Client: The target is an RNA polymerase sigma-70 factor of the ECF subfamily, from Parapedobacter; the sequence may be only one domain of it.

Target sequence: MSQYDLHSDFELADLLNQSDEHAFRHLYDKYWEKLYIIASNRLNDTVEGEEVVQDVFLNLWKKRQSFRLTRGFKNYFAVALKYEVINRRAKRVKNHEFQQLLDDSYDDHIATEDFHRFDLELLETQLEYRINQLPTKCRTVFTMSRQSALTNKQISETLQISEKAVEKHITHAIKFLKHHLSHYFTIIFTLVFG

Starting binder sequence: MDEDDVEDKLDIFFLFGDDGDDDEDSEFLFFLNALEELIRLLKRVKKNNPDYESSIKSLKSMFRSRFGHLFFRFYFEIFND

Folding the sequences together gives this model.
């Protein structure tokens, strides 16, 4: 057992802020293989999976002095990996678009483009509208869970309510949204699968 | 459960598993974030790009490949309930 196994995540973060290479090495050894398996499976590509994990750790080292840990390293790496996988998929599509722009030249018809633009604006407006219809506490908990990636325990501590109350708010928000987003899902179905 | 279902559950469990956030509610929140990202990417494709249609098709295809199962599960849940 390395001495770093006895440190809390926040103590490891403090050591990392001080450029402690041994704390960084400990985090790498602890998380690399699990992150690699997940990234490789999500990208269906072991080479890109390895590159994603390397980027996650490289970015952590680069920002180590300004880095602030909020929920622990398990959560940090989960969020960082999720972001890098999404970014890689978007980069694949963006590179394809860029290459097509260099190779092809054409305009789309107004009817097709106007339909897509209208639907995209409607989708943004519809989701925001329904979220804003949530009761204030319910909306706050939902936003903290979705956008800030806070655990129910962290939300519970921040808002000074029980974890069960947090779960209830999230479940109510999701139930409300599922009940009121049928039009939203219909538009997405037509847009993505139509 | 097909391969895409297993992969999605593993990712969601890993990403949200610290405090037991690996239930259906956590999957729905993750899915909403993926939808919003798709919408942002679709809006960034400029109308005057000669690649407009192919870019839109590529983004749709990527979303179908990675999130199609989650979409249909929640879609049918919404319309069957």
């Amino acid at each position: 057992m390395s001495q770093y196994d006895l440190h809390s995540d926040f103590e490891l973060a403090d050591l990392l802020n001080q450029s402690d290479e041994h704390a960084f090495r400990h985090l790498y050894d602890k998380y690399w293989e699990k992150l690699y398996i997940i990234a490789s499976n999500r990208l269906n590509d072991t080479v890109e999976g390895e590159e994603v994990v390397q980027d996650v750790f490289l970015n952590l080292w680069k920002k180590r002095q300004s880095f602030r840990l909020t929920r622990g390293f398990k959560n940090y790496f989960a969020v960082a990996l999720k972001y890098e996988v999404i970014n890689r998929r978007a980069k694949r599509v963006k590179n394809h678009e860029f290459q097509q722009l260099l190779d092809d030249s054409y305009d789309d018809h107004i009817a097709t483009e106007d339909f897509h633009r209208f639907d995209l604006e409607l989708l943004e407006t519809q989701l925001e509208y329904r979220i804003n219809q949530l009761p204030t506490k319910c909306r706050t908990v939902f936003t903290m869970s979705r956008q800030s990636a806070l655990t129910n325990k962290q939300i519970s501590e921040t808002l000074q309510i029980s974890e069960k109350a947090v779960e209830k708010h999230i479940t109510h928000a999701i139930k409300f949204l599922k009940h009121h987003l049928s039009h939203y899902f219909t538009i997405i179905f037509t847009l993505v699968f139509g | 459960m097909d391969e895409d279902d297993v992969e999605d559950k593993l990712d969601i469990f890993f990403l949200f598993g610290d405090d037991g956030d690996d239930d259906e509610d956590s999957e729905f929140l993750f899915f909403l974030n993926a939808l919003e990202e798709l919408i942002r990417l679709l809006k960034r494709v400029k109308k005057n790009n000669p690649d407009y249609e192919s870019s839109i098709k590529s983004l749709k295809s990527m979303f179908r490949s990675r999130f199609g199962h989650l979409f249909f599960r929640f879609y049918f849940e919404i319309f069957n309930d």

Structures and outcomes alike are computed, not measured: whether a mutation strengthens, weakens or preserves binding is a model's judgement.

Trial 1 makes four mutations to the starting design, E7R/D19E/L35M/S54W. Glu7 is in helix 1, Asp19 in a loop, Leu35 in helix 2 and Ser54 in helix 3. How does the set do?

Consultant: It is predicted to weaken binding, so the starting design remains the baseline. Glu7 lies against the target's Arg42, and Arg7 loses that contact, plausibly because two positive charges repel. Met35 still packs on the target's Ile188, as Leu35 does. Positions 19 and 54 have no steady contact before or after. The pose also shifts, and binder Arg64 loses its hydrogen bond to the backbone of target Val192. With four mutations together, the blame can't be assigned to one.

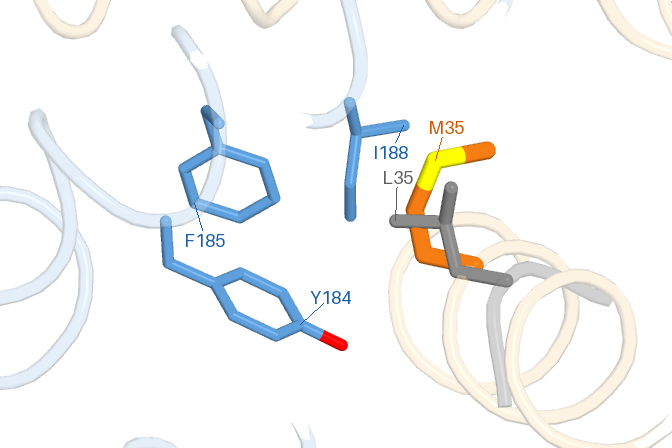
Close-up of L35M, with the old side chain in gray, the new one in orange and target residues Tyr184, Phe185 and Ile188 in blue. Each close-up shows one of several predicted models, with close polar atoms joined by dashes; the text counts only contacts that most of the models share.

Client: Trial 2 is a single mutation, I39V, in the middle of helix 2. What does trimming that side chain do?

Consultant: I39V is predicted to be helpful, and it becomes the new baseline. Ile39 packs on the target's Leu120, Leu123 and Glu124; Val39 keeps the two leucines and gives up the contact with Glu124. Valine is smaller but just as greasy, so it still suits this patch. Nearby, binder Leu35 gains contact with target Tyr184 as the pose shifts. Whether that accounts for the gain is unclear.

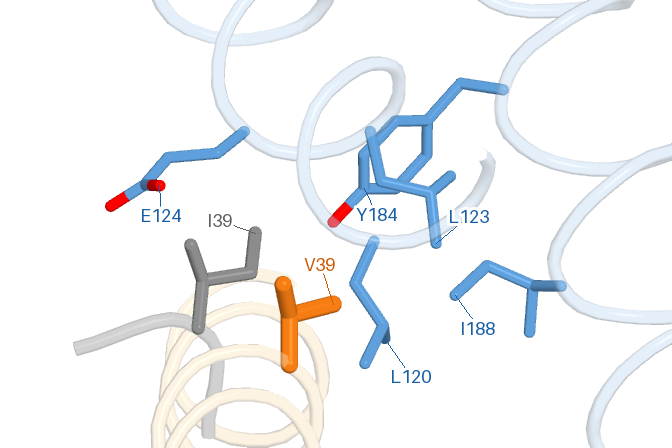
Close-up of I39V, with target residues Leu120, Leu123, Glu124, Tyr184 and Ile188.

Client: Trial 3 combines R40K/K60L/Y75F/D81S. Position 40 is in helix 2, 60 and 75 are in helix 3, and 81 is the chain's last residue.

Consultant: The set outperforms the baseline in silico, and all four mutations are carried forward. Lys60 packs on the target's Leu191 and Val192 and hydrogen-bonds to the backbone of Leu191. Leu60 loses the hydrogen bond but keeps both packing contacts, a reasonable exchange for a side chain facing hydrophobic residues. Phe75 loses the contacts Tyr75 makes with target Phe185 and Phe189. Lys40 comes lightly against target Glu124, and Ser81 against Lys178 and His179. Which mutation matters most can't be told from this trial.

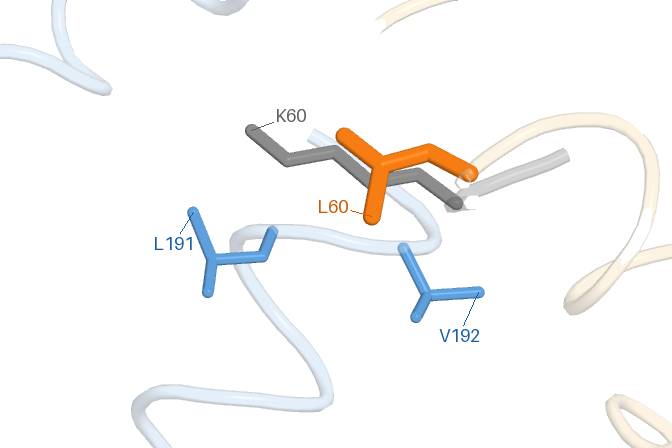
Close-up of K60L, with target residues Leu191 and Val192.

Client: Trial 4 is F79M, near the end of helix 3. Can a flexible side chain replace the aromatic ring?

Consultant: F79M is predicted to be harmless, no better and no worse, so Phe79 stays in the baseline. Phe79 packs on the target's Phe185 and Thr186, while Met79 keeps only a light touch on Thr186. Elsewhere, binder Asp21 and Asp22 gain salt bridges with target Arg42 and Arg89, but binder Glu53 loses its hydrogen bond to His116. These gains and losses may offset one another.

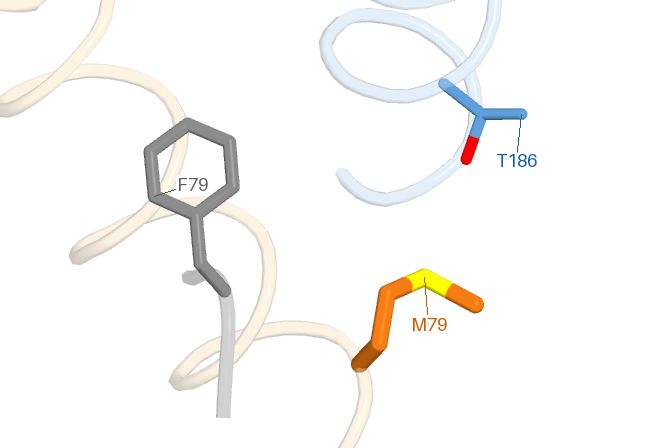
Close-up of F79M, with target residue Thr186.

Client: Trial 5 is K57E, a charge reversal in the first half of helix 3.

Consultant: This one is expected to hurt, and the baseline is unchanged. Lys57 has no steady contact, and Glu57 only grazes the target's Thr112. The target's loop carries Asp107 and Asp108 in this region, so a negative charge is probably unwelcome. Two contacts also disappear elsewhere: binder Leu42 with target Leu120, and binder Glu53's hydrogen bond with His116.

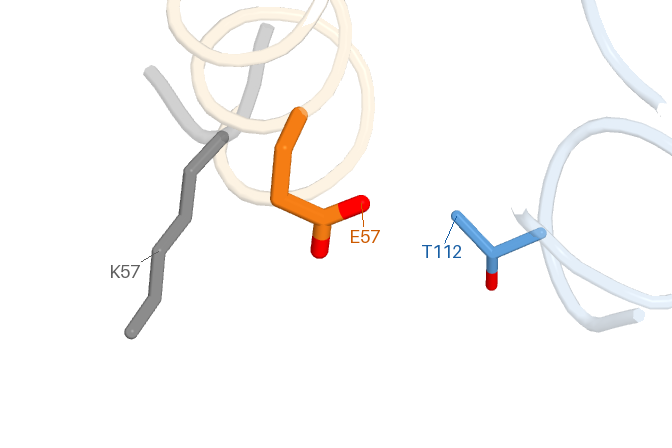
Close-up of K57E, with target residue Thr112.

Client: In trial 6, F31M changes an aromatic residue in helix 2. Does the ring matter there?

Consultant: Not noticeably: the mutation is predicted to leave binding about the same, and Phe31 is retained. Both Phe31 and Met31 pack on the target's Phe185, and either is a large hydrophobic side chain, which is probably enough here. The pose shifts, with binder Leu35 and Val39 losing contact with target Ile188 while Leu42 moves from Leu120 to Leu191.

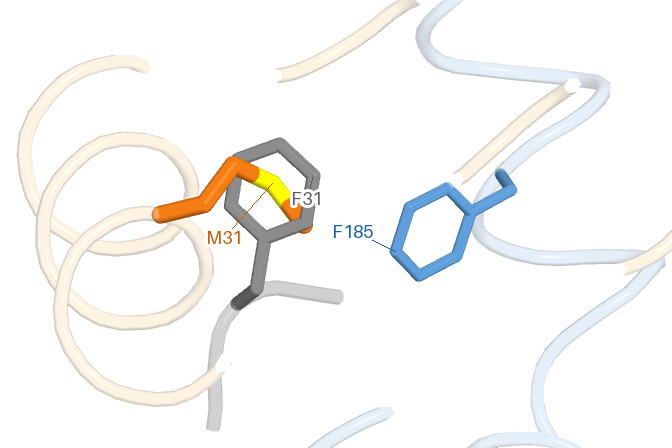
Close-up of F31M, with target residue Phe185.

Client: Trial 7 brings in L29E/L32W/E36Q/F79W. The first three sit along helix 2 and the fourth near the end of helix 3.

Consultant: The combination is predicted to be very harmful, and none of it is kept. The model no longer places the binder reliably, so there are no new contacts to interpret. In the baseline, Leu29 packs on the target's Phe142, Arg146 and Ile174, and Leu32 on Leu127 and Phe185. Glu36 packs on Leu127 and forms a salt bridge with Arg146; Phe79 packs on Phe185 and Thr186. A charge at 29 among hydrophobic residues, or a neutral glutamine in place of Glu36, could each plausibly do damage, but the trial doesn't separate them.

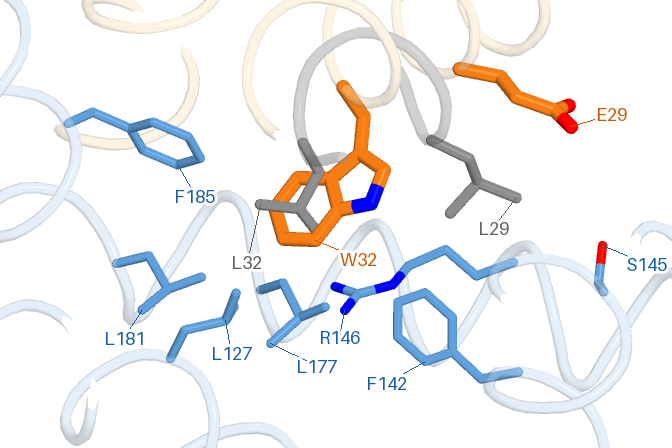
Close-up of L32W and L29E, laid onto the earlier design's pose, with target residues Leu127, Phe142, Ser145, Arg146, Leu177, Leu181 and Phe185.

Client: Trial 8 tests L35M/H69K/F75Y/S81N. Position 35 is in helix 2, 69 and 75 are in helix 3, and 81 ends the chain. F75Y restores the original tyrosine.

Consultant: Together they underperform the baseline in silico, which therefore stands. Met35 keeps all of Leu35's contacts, with target Tyr184, Phe185 and Ile188. Tyr75 gains packing on Phe185, Thr186 and Phe189, so extra contact alone doesn't rescue the design. Lys69 now lies against the target's Phe98 and Lys91, and the second of these puts two positive charges together, a possible cost. Asn81 loses Ser81's light touch on Lys178 and His179. The share of each mutation remains unknown.

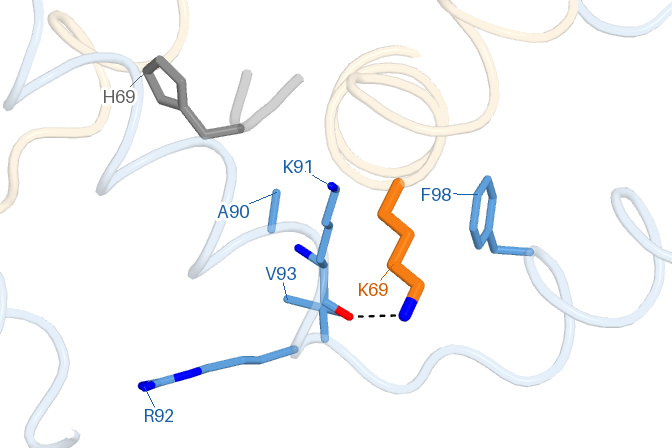
Close-up of H69K, with target residues Ala90, Lys91, Arg92, Val93 and Phe98.

Client: Trial 9 is F14Y in helix 1, which adds a hydroxyl group to the ring.

Consultant: F14Y is predicted to be neutral, and the baseline keeps Phe14. Neither side chain has a steady contact with the target, which fits the lack of effect. The only new contact is elsewhere, between binder Ser81 and target His179.

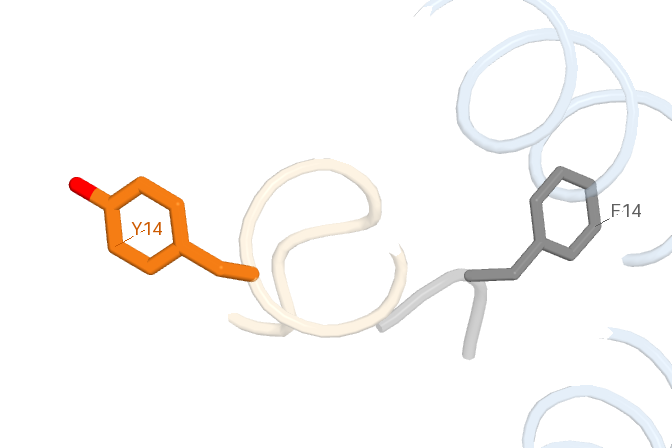
Close-up of F14Y, with no target residue close enough to be drawn.

Client: Trial 10 is F28K, at the start of helix 2. Could a long, charged side chain work in place of phenylalanine?

Consultant: It is predicted to weaken binding severely, and Phe28 stays. Phe28 packs on the target's Ile174, Lys178 and Phe185. With lysine the model finds no dependable placement, so the new contacts can't be read. A likely reason is that a positive charge replaces a hydrophobic ring right beside the target's own Lys178. As a single mutation, this result does belong to position 28.

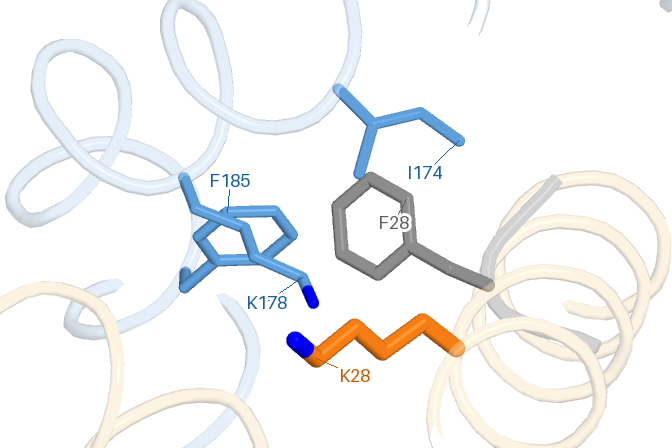
Close-up of F28K, laid onto the earlier design's pose, with target residues Ile174, Lys178 and Phe185.

Client: Trial 11 is G68H, in helix 3. Glycine has no side chain, so does histidine add useful contact?

Consultant: It adds contact, yet it is expected to hurt, and Gly68 remains. Gly68 only skims the target's Phe193, whereas His68 packs on both Leu102 and Phe193. Binder Phe72 also reaches Leu102, while Phe79 loses Phe185. The added bulk may push the helix away from a better fit, though the contacts alone don't prove it.

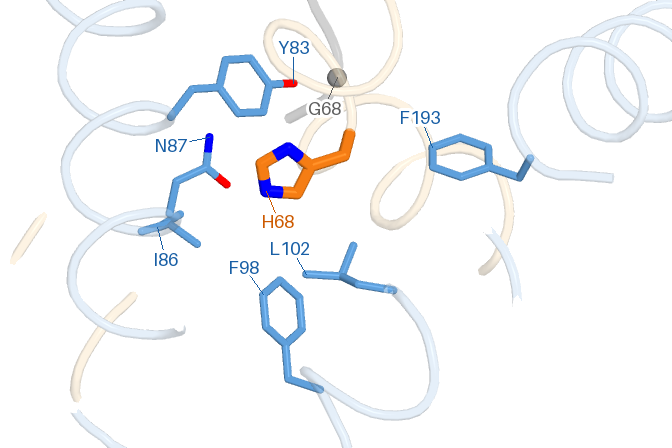
Close-up of G68H, with target residues Tyr83, Ile86, Asn87, Phe98, Leu102 and Phe193.

Client: Trial 12 is L35D, so position 35 in helix 2 is now tested by itself.

Consultant: L35D is predicted to be extremely harmful, and the baseline doesn't change. Leu35 packs on the target's Tyr184, Phe185 and Ile188. With Asp35 the predicted placement becomes unreliable. A small, charged side chain is probably a poor match for this largely hydrophobic surface.

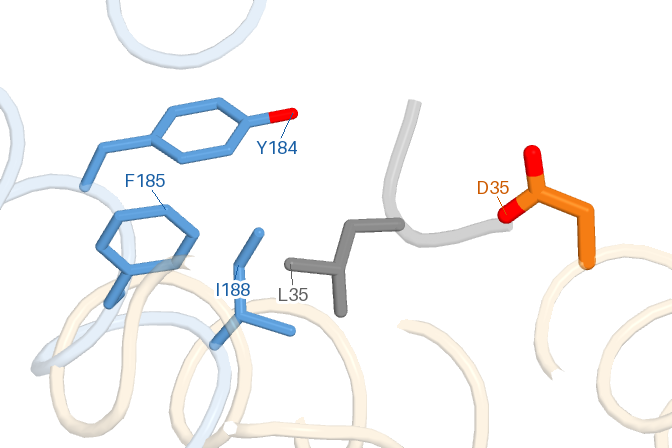
Close-up of L35D, laid onto the earlier design's pose, with target residues Tyr184, Phe185 and Ile188.

Client: Trial 13 is L42M, further along helix 2. One hydrophobic side chain replaces another.

Consultant: This mutation is predicted to strengthen binding, and L42M joins the baseline. Leu42 packs on the target's Phe115 and Leu120; Met42 keeps only Leu120. In helix 1, binder Phe14 now reaches target Lys34. Methionine's flexibility may help it settle against this patch, but the contacts don't really explain the improvement.

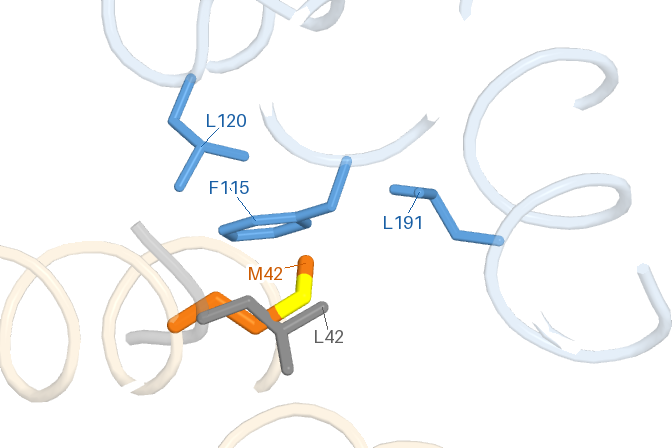
Close-up of L42M, with target residues Phe115, Leu120 and Leu191.

Client: Trial 14 is L29I, in helix 2, a change of shape with no change of character.

Consultant: Binding is predicted to hold steady, so Leu29 is kept. Leu29 packs on the target's Phe142 and Ile174; Ile29 does the same and adds Arg146. Binder Leu32 also gains Phe142. The site appears to accept either hydrophobic side chain.

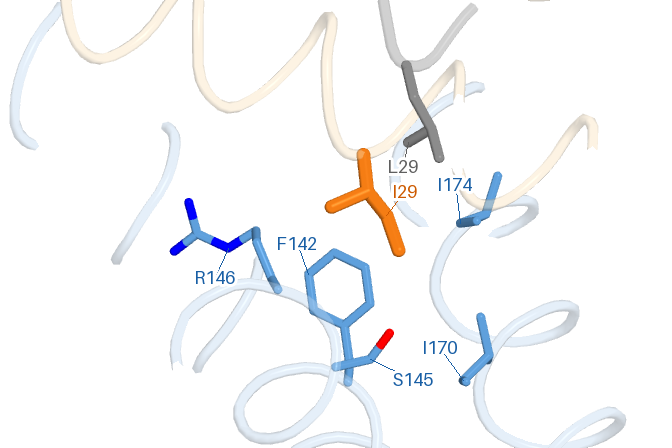
Close-up of L29I, with target residues Phe142, Ser145, Arg146, Ile170 and Ile174.

Client: Trial 15 has four mutations, D22Q/F28Q/E53H/K57R. Asp22 is in a loop, Phe28 in helix 2, and Glu53 and Lys57 in helix 3.

Consultant: The group is predicted to be strongly harmful, and the baseline stands. Gln28 keeps target Ile174 and hydrogen-bonds to Lys178, but loses the packing on Phe185. His53 swaps a hydrogen bond with target His116 for packing on Thr112. Arg57 forms a salt bridge with target Asp108, where Lys57 only brushes Asp107 and Asp108. Position 22 has no steady contact either way. Losing the ring at 28 is a plausible contributor, given F28K, but the effects aren't separated.

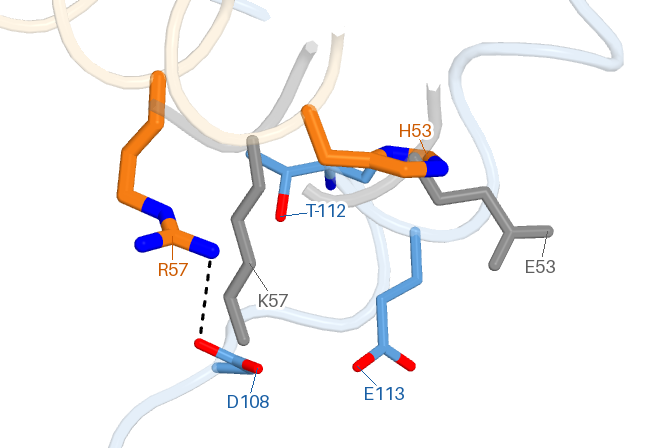
Close-up of K57R and E53H, with target residues Asp108, Thr112 and Glu113.

Client: Trial 16 is E37M, in helix 2. Does removing that negative charge matter?

Consultant: Apparently not; E37M performs on a par with the baseline in silico, and Glu37 is kept. Neither residue makes steady contact with the target. Binder Glu7 and Asp8 gain salt bridges with target Arg42 as the pose shifts, but with no visible benefit.

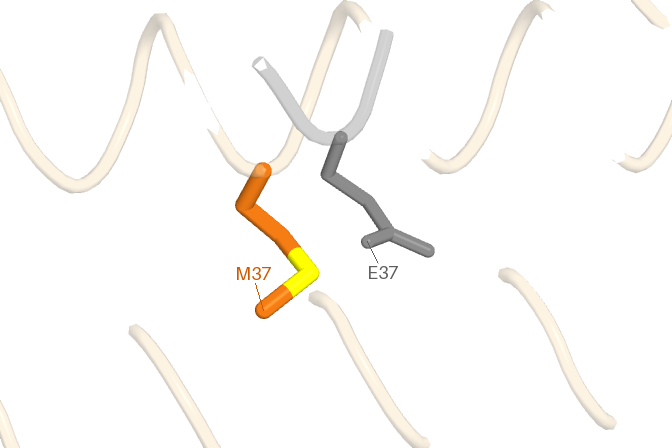
Close-up of E37M, with no target residue close enough to be drawn.

Client: Trial 17 is M62L, in helix 3.

Consultant: M62L is predicted to be harmless, without improving anything, so Met62 stays. Met62 packs on the target's Leu101, and Leu62 loses that contact. Meanwhile, the side chain of binder Asn33 gains a hydrogen bond to the backbone of target Arg146, which may compensate. The contact with Leu101 seems dispensable.

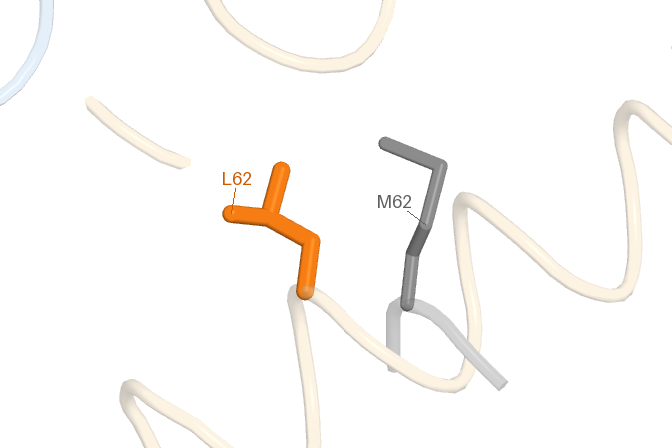
Close-up of M62L, with no target residue close enough to be drawn.

Client: Trial 18 is F71E, in the second half of helix 3. What happens when that ring becomes a charge?

Consultant: F71E is predicted to be very damaging, and it isn't adopted. Phe71 packs on the target's Ile188, Phe189 and Phe193, while Glu71 keeps only Phe189, in a different overall pose. A negative charge is likely a poor partner for three hydrophobic residues.

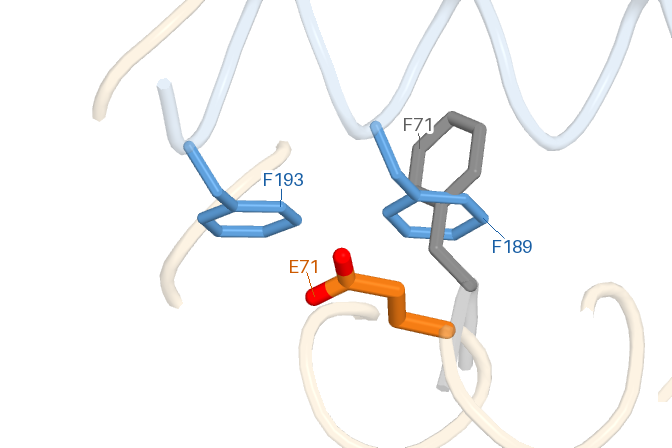
Close-up of F71E, with target residues Phe189 and Phe193.

Client: Where does that leave the best design?

Consultant: The best is the baseline set by trial 13. It carries I39V, R40K, K60L, Y75F, D81S and L42M, and is predicted to be far better than the starting design, with a confidently modelled interface.

Final binder sequence: MDEDDVEDKLDIFFLFGDDGDDDEDSEFLFFLNALEELVKLMKRVKKNNPDYESSIKSLLSMFRSRFGHLFFRFFFEIFNS

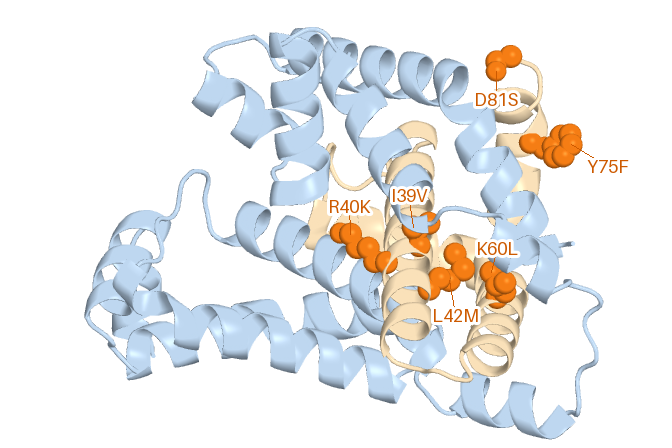
The whole final complex, with the target in pale blue, the binder in pale orange and the side chains that differ from the start as orange spheres.

Client: What, then, does this target want from a binder?

Consultant: The predictions favor a hydrophobic face on helices 2 and 3. The clearest positions are 28, 35 and 71, where single changes to a charged residue are each predicted to be severely harmful. Phe28 meets the target's Ile174, Lys178 and Phe185; Leu35 meets Tyr184, Phe185 and Ile188; Phe71 meets Ile188, Phe189 and Phe193. An aromatic ring serves at 28 and 71, and leucine at 35. Methionine at 35 keeps the contacts but appears only in sets that do worse, so it remains in doubt.

Other positions want a hydrophobic side chain but are less strict about which. Leucine and isoleucine look equivalent at 29, as do phenylalanine and methionine at 31 and 79. Fine shape can still matter, since valine at 39 and methionine at 42 are each predicted to help. Leucine at 60 suits target Leu191 and Val192, though its benefit is tied to three other mutations.

Around this face, charges are best matched to the target. In the final model, Glu24 and Glu77 pair with target Lys178, Glu36 with Arg146, Lys43 with Glu121 and Glu124, and Arg66 with Glu97. None of these pairs is tested alone, so they are sensible to keep rather than proven essential. At 57, near target Asp107 and Asp108, the predictions disfavor a negative charge.

What to avoid is charge within the hydrophobic face, and bulk at Gly68. Nor should contacts simply be counted: G68H gains some and is predicted to do worse, while L42M loses one at its own position and is predicted to do better.